The target was coiled-coil domain-containing protein 84 from the oyster Crassostrea gigas, possibly a single domain of it. The binding site spanned helices, strands and loops, and mixed lysines and arginines with aromatic and aliphatic side chains. The binder was a 91-residue minibinder.

Target sequence: MFTQFQFCQLCRLNHKKKRKHIYSIRHQNVVNNILEKYLRKVTEARSNLKSPQIHNAQFERGAKFWCHFCVEEELKHMELDTCTVKYGGLIEHIASYEHKRKMYNFFYENKVDETKRHPDLFHMPEEELKKFKEKVAIQAKEYDSGNREELEKSAEKIRQTDALRNQVVQSHHFSTLKVCGA

Starting binder sequence: MTARELFDLGQELLNDGQNASYLEYFAEHGEDEDMSDAELEAALDEVIASNPFLLSLKQKYPQLMNYLLGEYDDDDSSEDSFIEKFQKKIQ

Predicted structure:
Amino acid sequence: MFTQFQFCQLCRLNHKKKRKHIYSIRHQNVVNNILEKYLRKVTEARSNLKSPQIHNAQFERGAKFWCHFCVEEELKHMELDTCTVKYGGLIEHIASYEHKRKMYNFFYENKVDETKRHPDLFHMPEEELKKFKEKVAIQAKEYDSGNREELEKSAEKIRQTDALRNQVVQSHHFSTLKVCGA
Amino acid sequence: MTARELFDLGQELLNDGQNASYLEYFAEHGEDEDMSDAELEAALDEVIASNPFLLSLKQKYPQLMNYLLGEYDDDDSSEDSFIEKFQKKIQ
């Protein structure tokens, strides 16, 4: 008879306990540590909901996070044409229906204690995402406008400097002609 | 050794040690008996302590050993992503 050991993807341990493994102290500790760390990450992202942080387009571009519920990597930020919205990808992910579904499955499959579940934090309604995106659109537009104003101010300074240089050059020609002239 | 080689060998030695511990336990107590949580943790500690490679891995590369034991860091992700990041650290 072959003894079949099972590998727990979360604990990364072999066992023969079948469903009893879920109730083991080691499994519950691993699950609780995962939830605690993910909750801290989600909570930090949620702190940006009222005041989205807009950064330059190169800010941590391509950075990813691991979703323990969906078992996949997702983009951490929202990458727009001219800027990056910090945590925008994570915020979009936790608002998705699929994330909500996988979250409840994770709680059920791992017998997560009710006090550790925090479904109101790990998930957000689509309406809250909509409000966040509306704020992002406004702030991204303001970011773009600020950049254009700074470029226009710099271009005007360059034109003014070139005009002053040309006046100095013409002043030298005029002074030279005045001395020679006639 | 590459990060993937260290990871794979570490995982293999942990798995082999655990399986051996279970088989020794069954030989002593019968196949219907199961290790308690305390017995499992003690057996795991003994697997690591009695294997020079695993002990060295724990001392020299604690981040790798932590991942192999399911003690994940905040930035830890898929196995492949972890190994890739770890490779950059040891180069």

All structures and outcomes described here came from computation and were not verified by measurement. Each variant was built on, and compared with, the best design at that point, termed the baseline. Replacements always refer to binder residues.

The first variant was N19Q+L40D+S81E. N19, in helix 1, had rested against target F5 and hydrogen-bonded to target N14. L40, in helix 2, had grazed target K17, and S81, in helix 5, had hydrogen-bonded to target E73. The variant was predicted to bind less strongly and was set aside. Q19 kept only the F5 contact, D40 formed a salt bridge with K17, and E81 lay close to the like-charged E73. Repulsion in place of a hydrogen bond was a plausible cause, although no replacement was isolated.

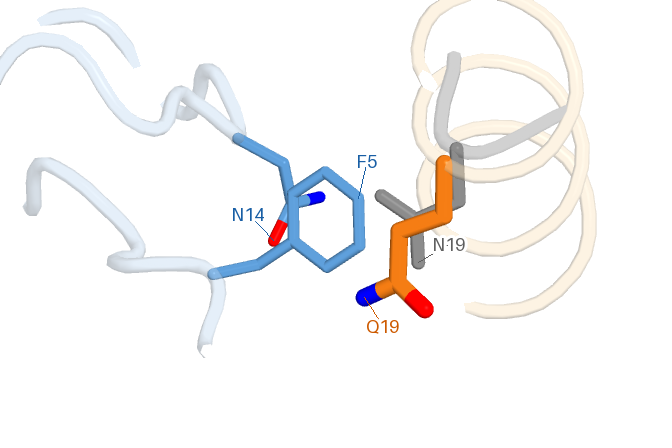
N19Q beside target F5 and N14, with the old side chain gray, the new one orange and target residues blue. Dashes in these pictures mark polar contacts in a single prediction; only those that persist from model to model count as bonds in the text.

S77F altered a loop serine that had contacted target W66 and hydrogen-bonded to target E73. Against the target, it made for a better predicted binder and became the baseline. F77 gave up the hydrogen bond but lay against target K64, F65 and W66. The broader nonpolar contact offered by a ring probably suited this partly aromatic patch.

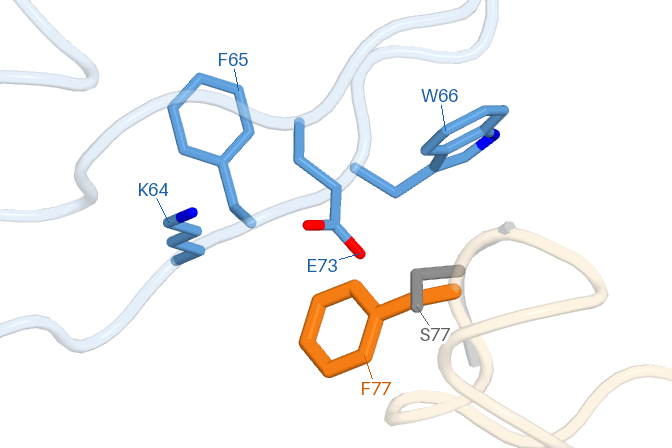
S77F with target K64, F65, W66 and E73.

L23Y+F26Y+L44F changed helix 1 residues L23 and F26, which had touched target F5 and K16 respectively, and helix 2 residue L44, which had touched target L13. In the model, the variant looked like a worse binder than the baseline. All kept their partners, while Y23 added target F2 and F44 added target R26. However, binder E31 lost its salt bridge with K16, and the binder M35 backbone lost its hydrogen bond to target K17. The larger side chains may have displaced that loop.

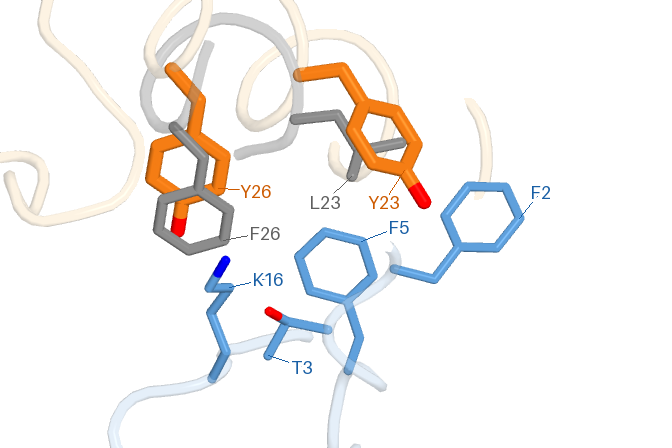
L23Y and F26Y with target F2, T3, F5 and K16.

L23I changed only the leucine resting on target F5. Its predicted effect on binding, judged against the baseline, was a reduction. I23 made no lasting contact with the target. Branching close to the backbone may have altered the fit of helix 1, though contacts also shifted in helix 2 and the cause remained uncertain.

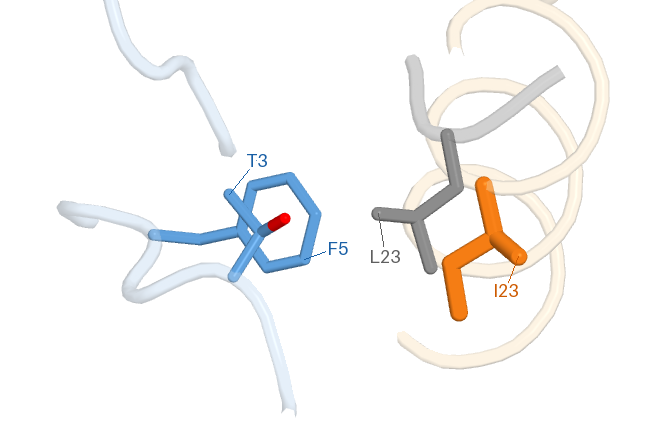
L23I with target T3 and F5.

Q18A shortened a helix 1 glutamine that had lain against target L13 and N14 and hydrogen-bonded to the N14 backbone. The computed binding outlook was likely neutral, and the baseline was retained. A18 only brushed those residues, suggesting that the glutamine contributed little net binding.

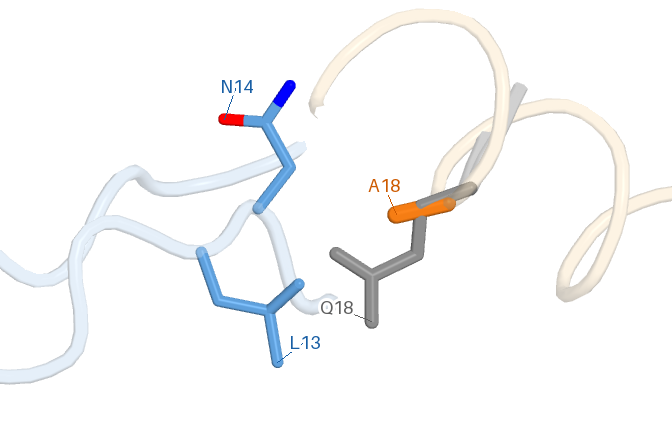
Q18A with target L13 and N14.

Q18S+Y72F+E79D changed the same glutamine, along with E79 in helix 5, which had formed a salt bridge with target R12, and the loop residue Y72. That tyrosine had contacted target L10, R12 and I34, hydrogen-bonded to the backbone of target Q9 and L10, and bonded through its own backbone to target K37. The variant was predicted to bind far less strongly. It could not be placed reliably on the target, so its contacts were unknown. Removing the tyrosine hydroxyl and shortening the acid at 79 may have weakened neighbouring attachments together.

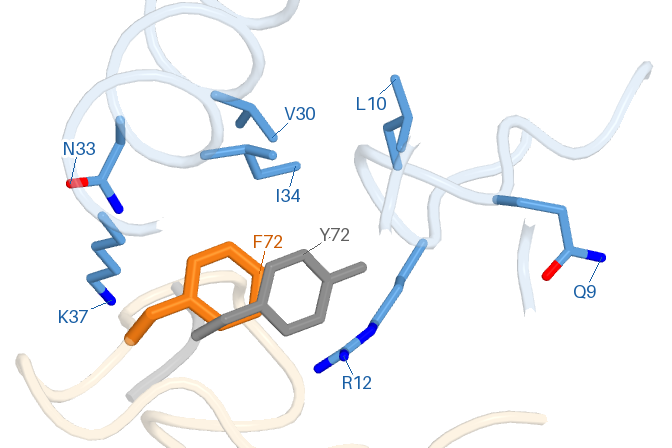
Y72F with target Q9, L10, R12, V30, N33, I34 and K37.

Y67F+L68G+Y72D combined another replacement of that tyrosine with changes in helix 4, where Y67 had rested against target R12 and L68 had lightly touched target C11 and R12. It made for a much worse predicted binder, again without a dependable bound structure. Aspartate would be a poor substitute for a ring among nonpolar side chains, and glycine could have loosened the helix, but their effects were not separable.

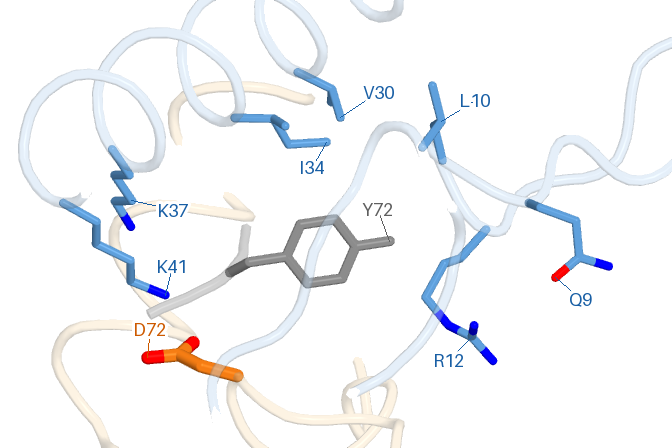
Y72D, with the variant laid onto the earlier design's pose, near target L10, R12, I34 and K37.

In L40E+V47I+M65F, L40 had made only marginal contact with target R26, while V47 in helix 2 and M65 in helix 4 had no persistent target partners. The modelled variant looked like a better binder and became the baseline. E40 formed a salt bridge with target K17, binder D37 regained its own bridge to that lysine, and binder F7 met target R12. Binder I47 and F65 remained off the interface. Charge pairing may have helped, but so might altered packing within the binder, and D40 had made the same bridge in a less favorable variant.

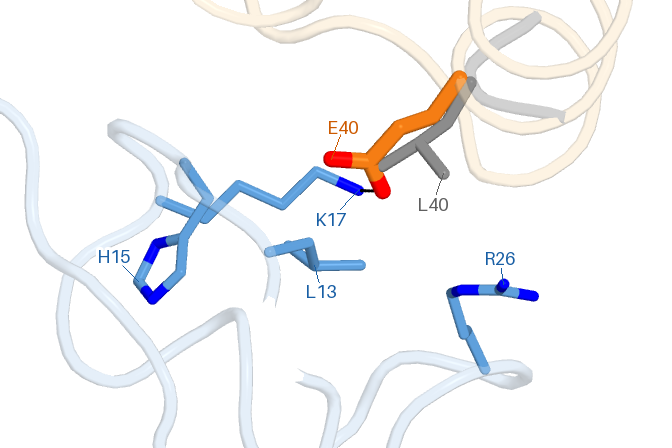
L40E with target L13, H15, K17 and R26.

E24K+F26D+K85R replaced F26, which had lain against target K16, and two residues without stable target contacts, E24 in helix 1 and K85 in helix 5. The predicted effect on binding was an improvement, and all three replacements were carried forward. D26 formed a salt bridge with K16, and binder E31 reached target M1, while binder K24 and R85 stayed clear of the target. An acid plausibly complemented the lysine better than a ring had, although indirect effects of the other replacements could not be excluded.

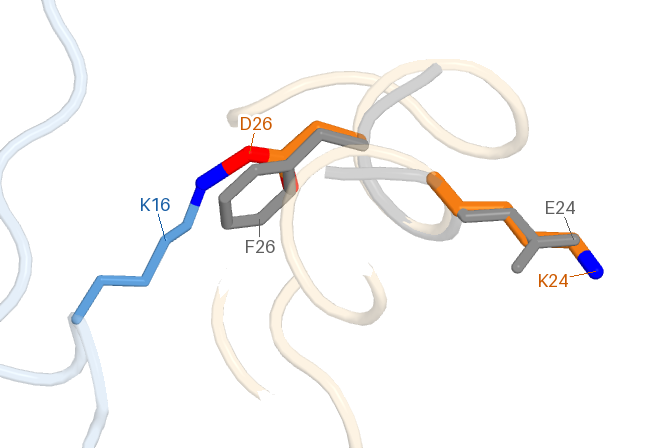
F26D and E24K, shown with target K16.

N19E+Y22M+E31L involved N19, beside target F5 and N14; Y22, in helix 1 against target F5, H15 and K16; and the loop residue E31, against target M1. The computed outlook was likely neutral, so the baseline stood. E19 preserved the F5 contact and the N14 hydrogen bond, M22 kept the tyrosine's partners and added N14, and L31 only skimmed M1. A flexible nonpolar chain appeared able to cover much the same surface as the ring.

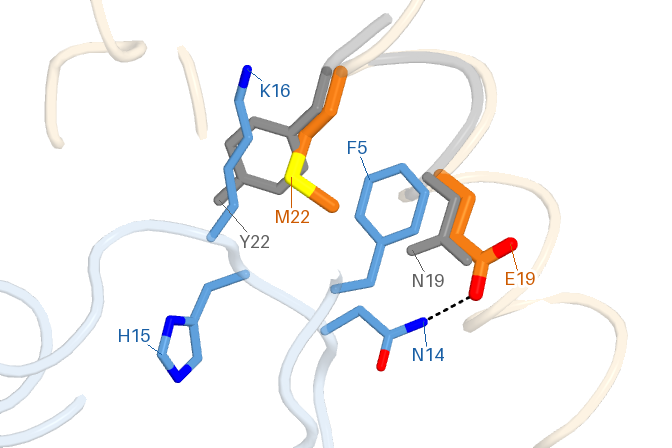
Y22M and N19E with target F5, N14, H15 and K16.

Y72F was next made alone. In this baseline, the tyrosine had contacted target L10 and I34, hydrogen-bonded to the L10 backbone, and bonded through its own backbone to target K37. The variant was expected to bind less strongly. F72 retained only the K37 bond, and binder D74 lost its salt bridge with that lysine. Because the nonpolar contacts disappeared along with the hydroxyl, this group probably helped to seat the ring and the surrounding loop.

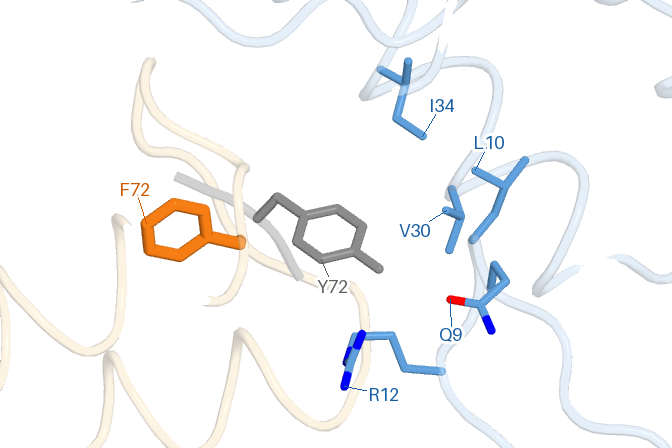
Y72F with target Q9, L10, R12, V30 and I34.

D73I replaced the adjacent loop aspartate, which had only grazed target K37. It made for a worse predicted binder. I73 was equally peripheral, but binder Y72 lost both its packing and its hydrogen bond with target L10. The effect therefore seemed indirect, with the branched nonpolar residue perhaps changing the loop's shape.

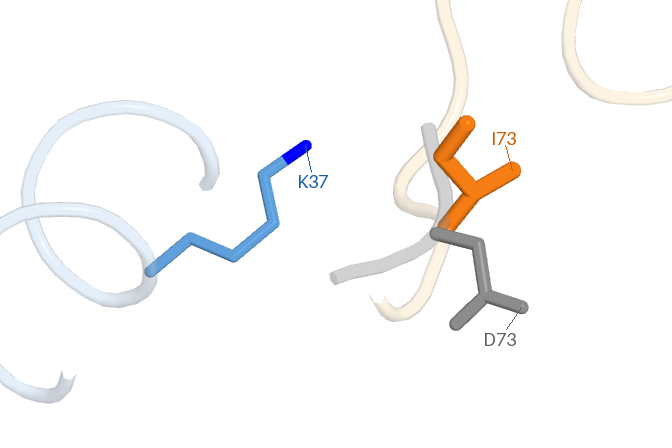
D73I with target K37.

N19Q+Y22R+L23V returned to helix 1. All three original residues had touched target F5, with N19 also bonding to target N14, Y22 reaching target H15 and K16, and L23 reaching target T3. In the model, the variant looked neither better nor worse than the baseline and was not adopted. Q19 kept only F5, R22 contacted F5 and the like-charged K16, and V23 lost touch with the target. New hydrogen bonds from binder N15 and Q18 to N14 may have compensated. Losing the contact at position 23 thus did not always carry a net predicted cost.

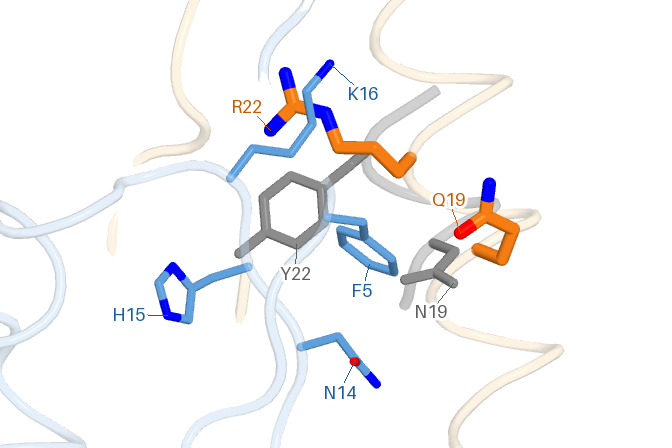
Y22R and N19Q with target F5, N14, H15 and K16.

In Q18M+L68Y+L69A, Q18 had contacted target L13 and bonded to the target N14 backbone. In helix 4, L68 had brushed target C11 and R12, and the L69 backbone had hydrogen-bonded to target R26. The predicted effect on binding was a large reduction. The new side chains made only glancing contacts, and the R26 bond disappeared. Binder Y72 also lost its packing against target L10, and binder D74 its salt bridges with target K37 and R40. Since Q18A had been tolerated, disturbance of the loop by the helix 4 replacements seemed the likelier explanation.

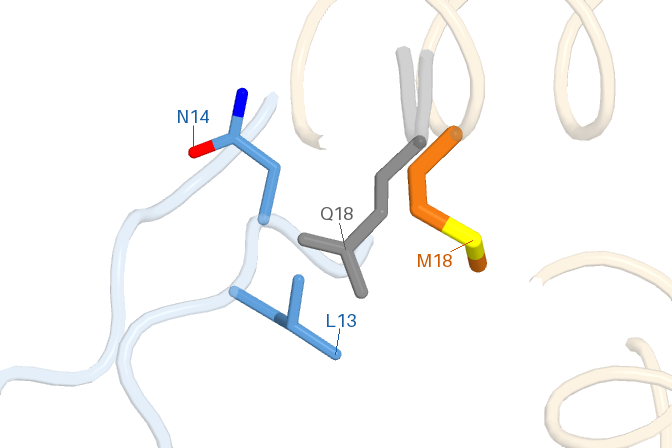
Q18M with target L13 and N14.

N19Q alone lengthened the amide that had touched target F5 and hydrogen-bonded to target N14. The computed outlook was likely neutral, leaving the baseline in place. Q19 kept F5 and lost the hydrogen bond, while binder N15 and Q18 gained bonds to N14, apparently substituting for it. This suggested that the first variant's decline had arisen from its other replacements.

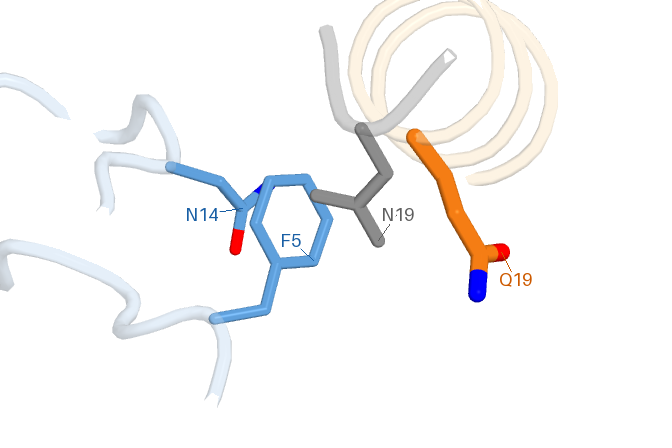
N19Q with target F5 and N14.

Y72L put an aliphatic side chain in place of the tyrosine that had contacted target L10 and I34 and bonded to target L10 and K37. The variant was predicted to bind less strongly. L72 made only backbone hydrogen bonds, to target N33 and K37, and binder D74 lost its salt bridges with target K37 and R40. As with phenylalanine, nonpolar character alone appeared insufficient to hold this position.

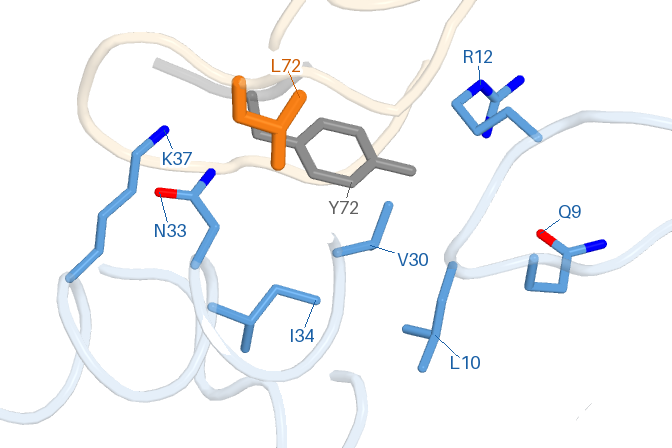
Y72L with target Q9, L10, R12, V30, N33, I34 and K37.

G70D added a side chain to a loop glycine that had sat in light contact with target L10, C11, R12 and V30. It made for a far worse predicted binder, for which no reliable complex was obtained. There may have been no room for a charged side chain, or the loop may have required a backbone conformation accessible mainly to glycine.

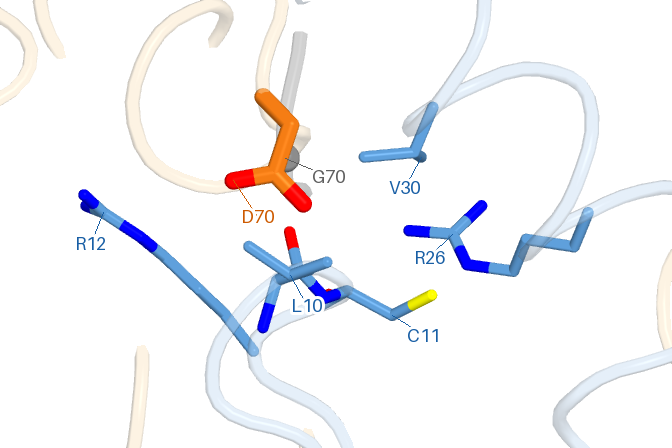
G70D with target L10, C11, R12, R26 and V30.

E40A removed the helix 2 glutamate that had lain against target K17 and formed a salt bridge with it. In the model, the variant looked about as good a binder as the baseline, which was kept. A40 had no sustained target contact. The bridge therefore appeared dispensable, possibly because binder D37 also paired with K17, and it was unlikely to account alone for the gain from L40E+V47I+M65F.

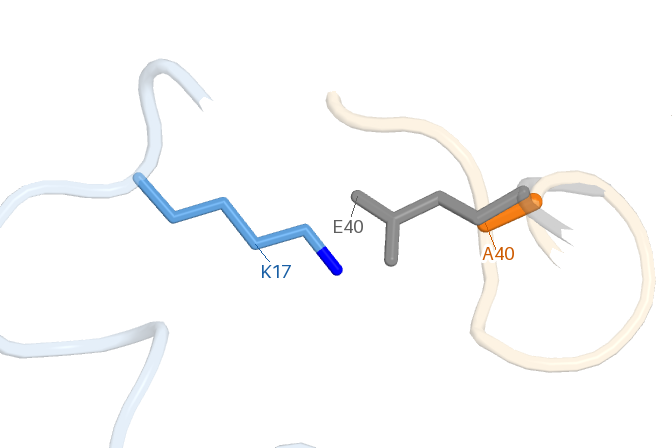
E40A with target K17.

The best design overall carried E24K+F26D+L40E+V47I+M65F+S77F+K85R. It was predicted to bind far better than the starting binder, and its interface was modelled with confidence.

Final binder sequence: MTARELFDLGQELLNDGQNASYLKYDAEHGEDEDMSDAEEEAALDEIIASNPFLLSLKQKYPQLFNYLLGEYDDDDFSEDSFIERFQKKIQ

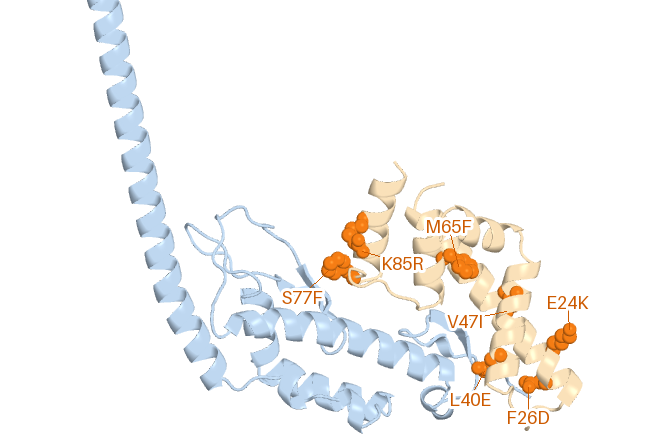
The whole final complex, with the target pale blue, the binder pale orange and side chains that differ from the start as orange spheres.

Taken together, the predictions favored preserving the loop after helix 4. They called for glycine at binder position 70 and tyrosine at 72, with its ring against target L10 and I34 and its hydroxyl available to the L10 backbone. They also favored keeping D73, and D74 paired with target K37 and R40. Phenylalanine was preferred to serine at 77, although its contacts near target W66 did not persist in the final model.

Elsewhere, the favored design met basic target residues with binder acids: D26 with K16, D34 with K20, D37 and E40 with K17, E41 with R26, and E79 with R12. Most were not tested individually, and the acid at 40 appeared optional. Helix 1 covered target F5, F7, L13 and N14 and tolerated several replacements at 18, 19 and 22, while leucine remained the safest choice at 23. The predictions argued against a side chain at 70, loss of the tyrosine at 72 and isoleucine at 73. Less directly, they also disfavored remodelling positions 68 and 69 or placing an acid at 81 beside target E73.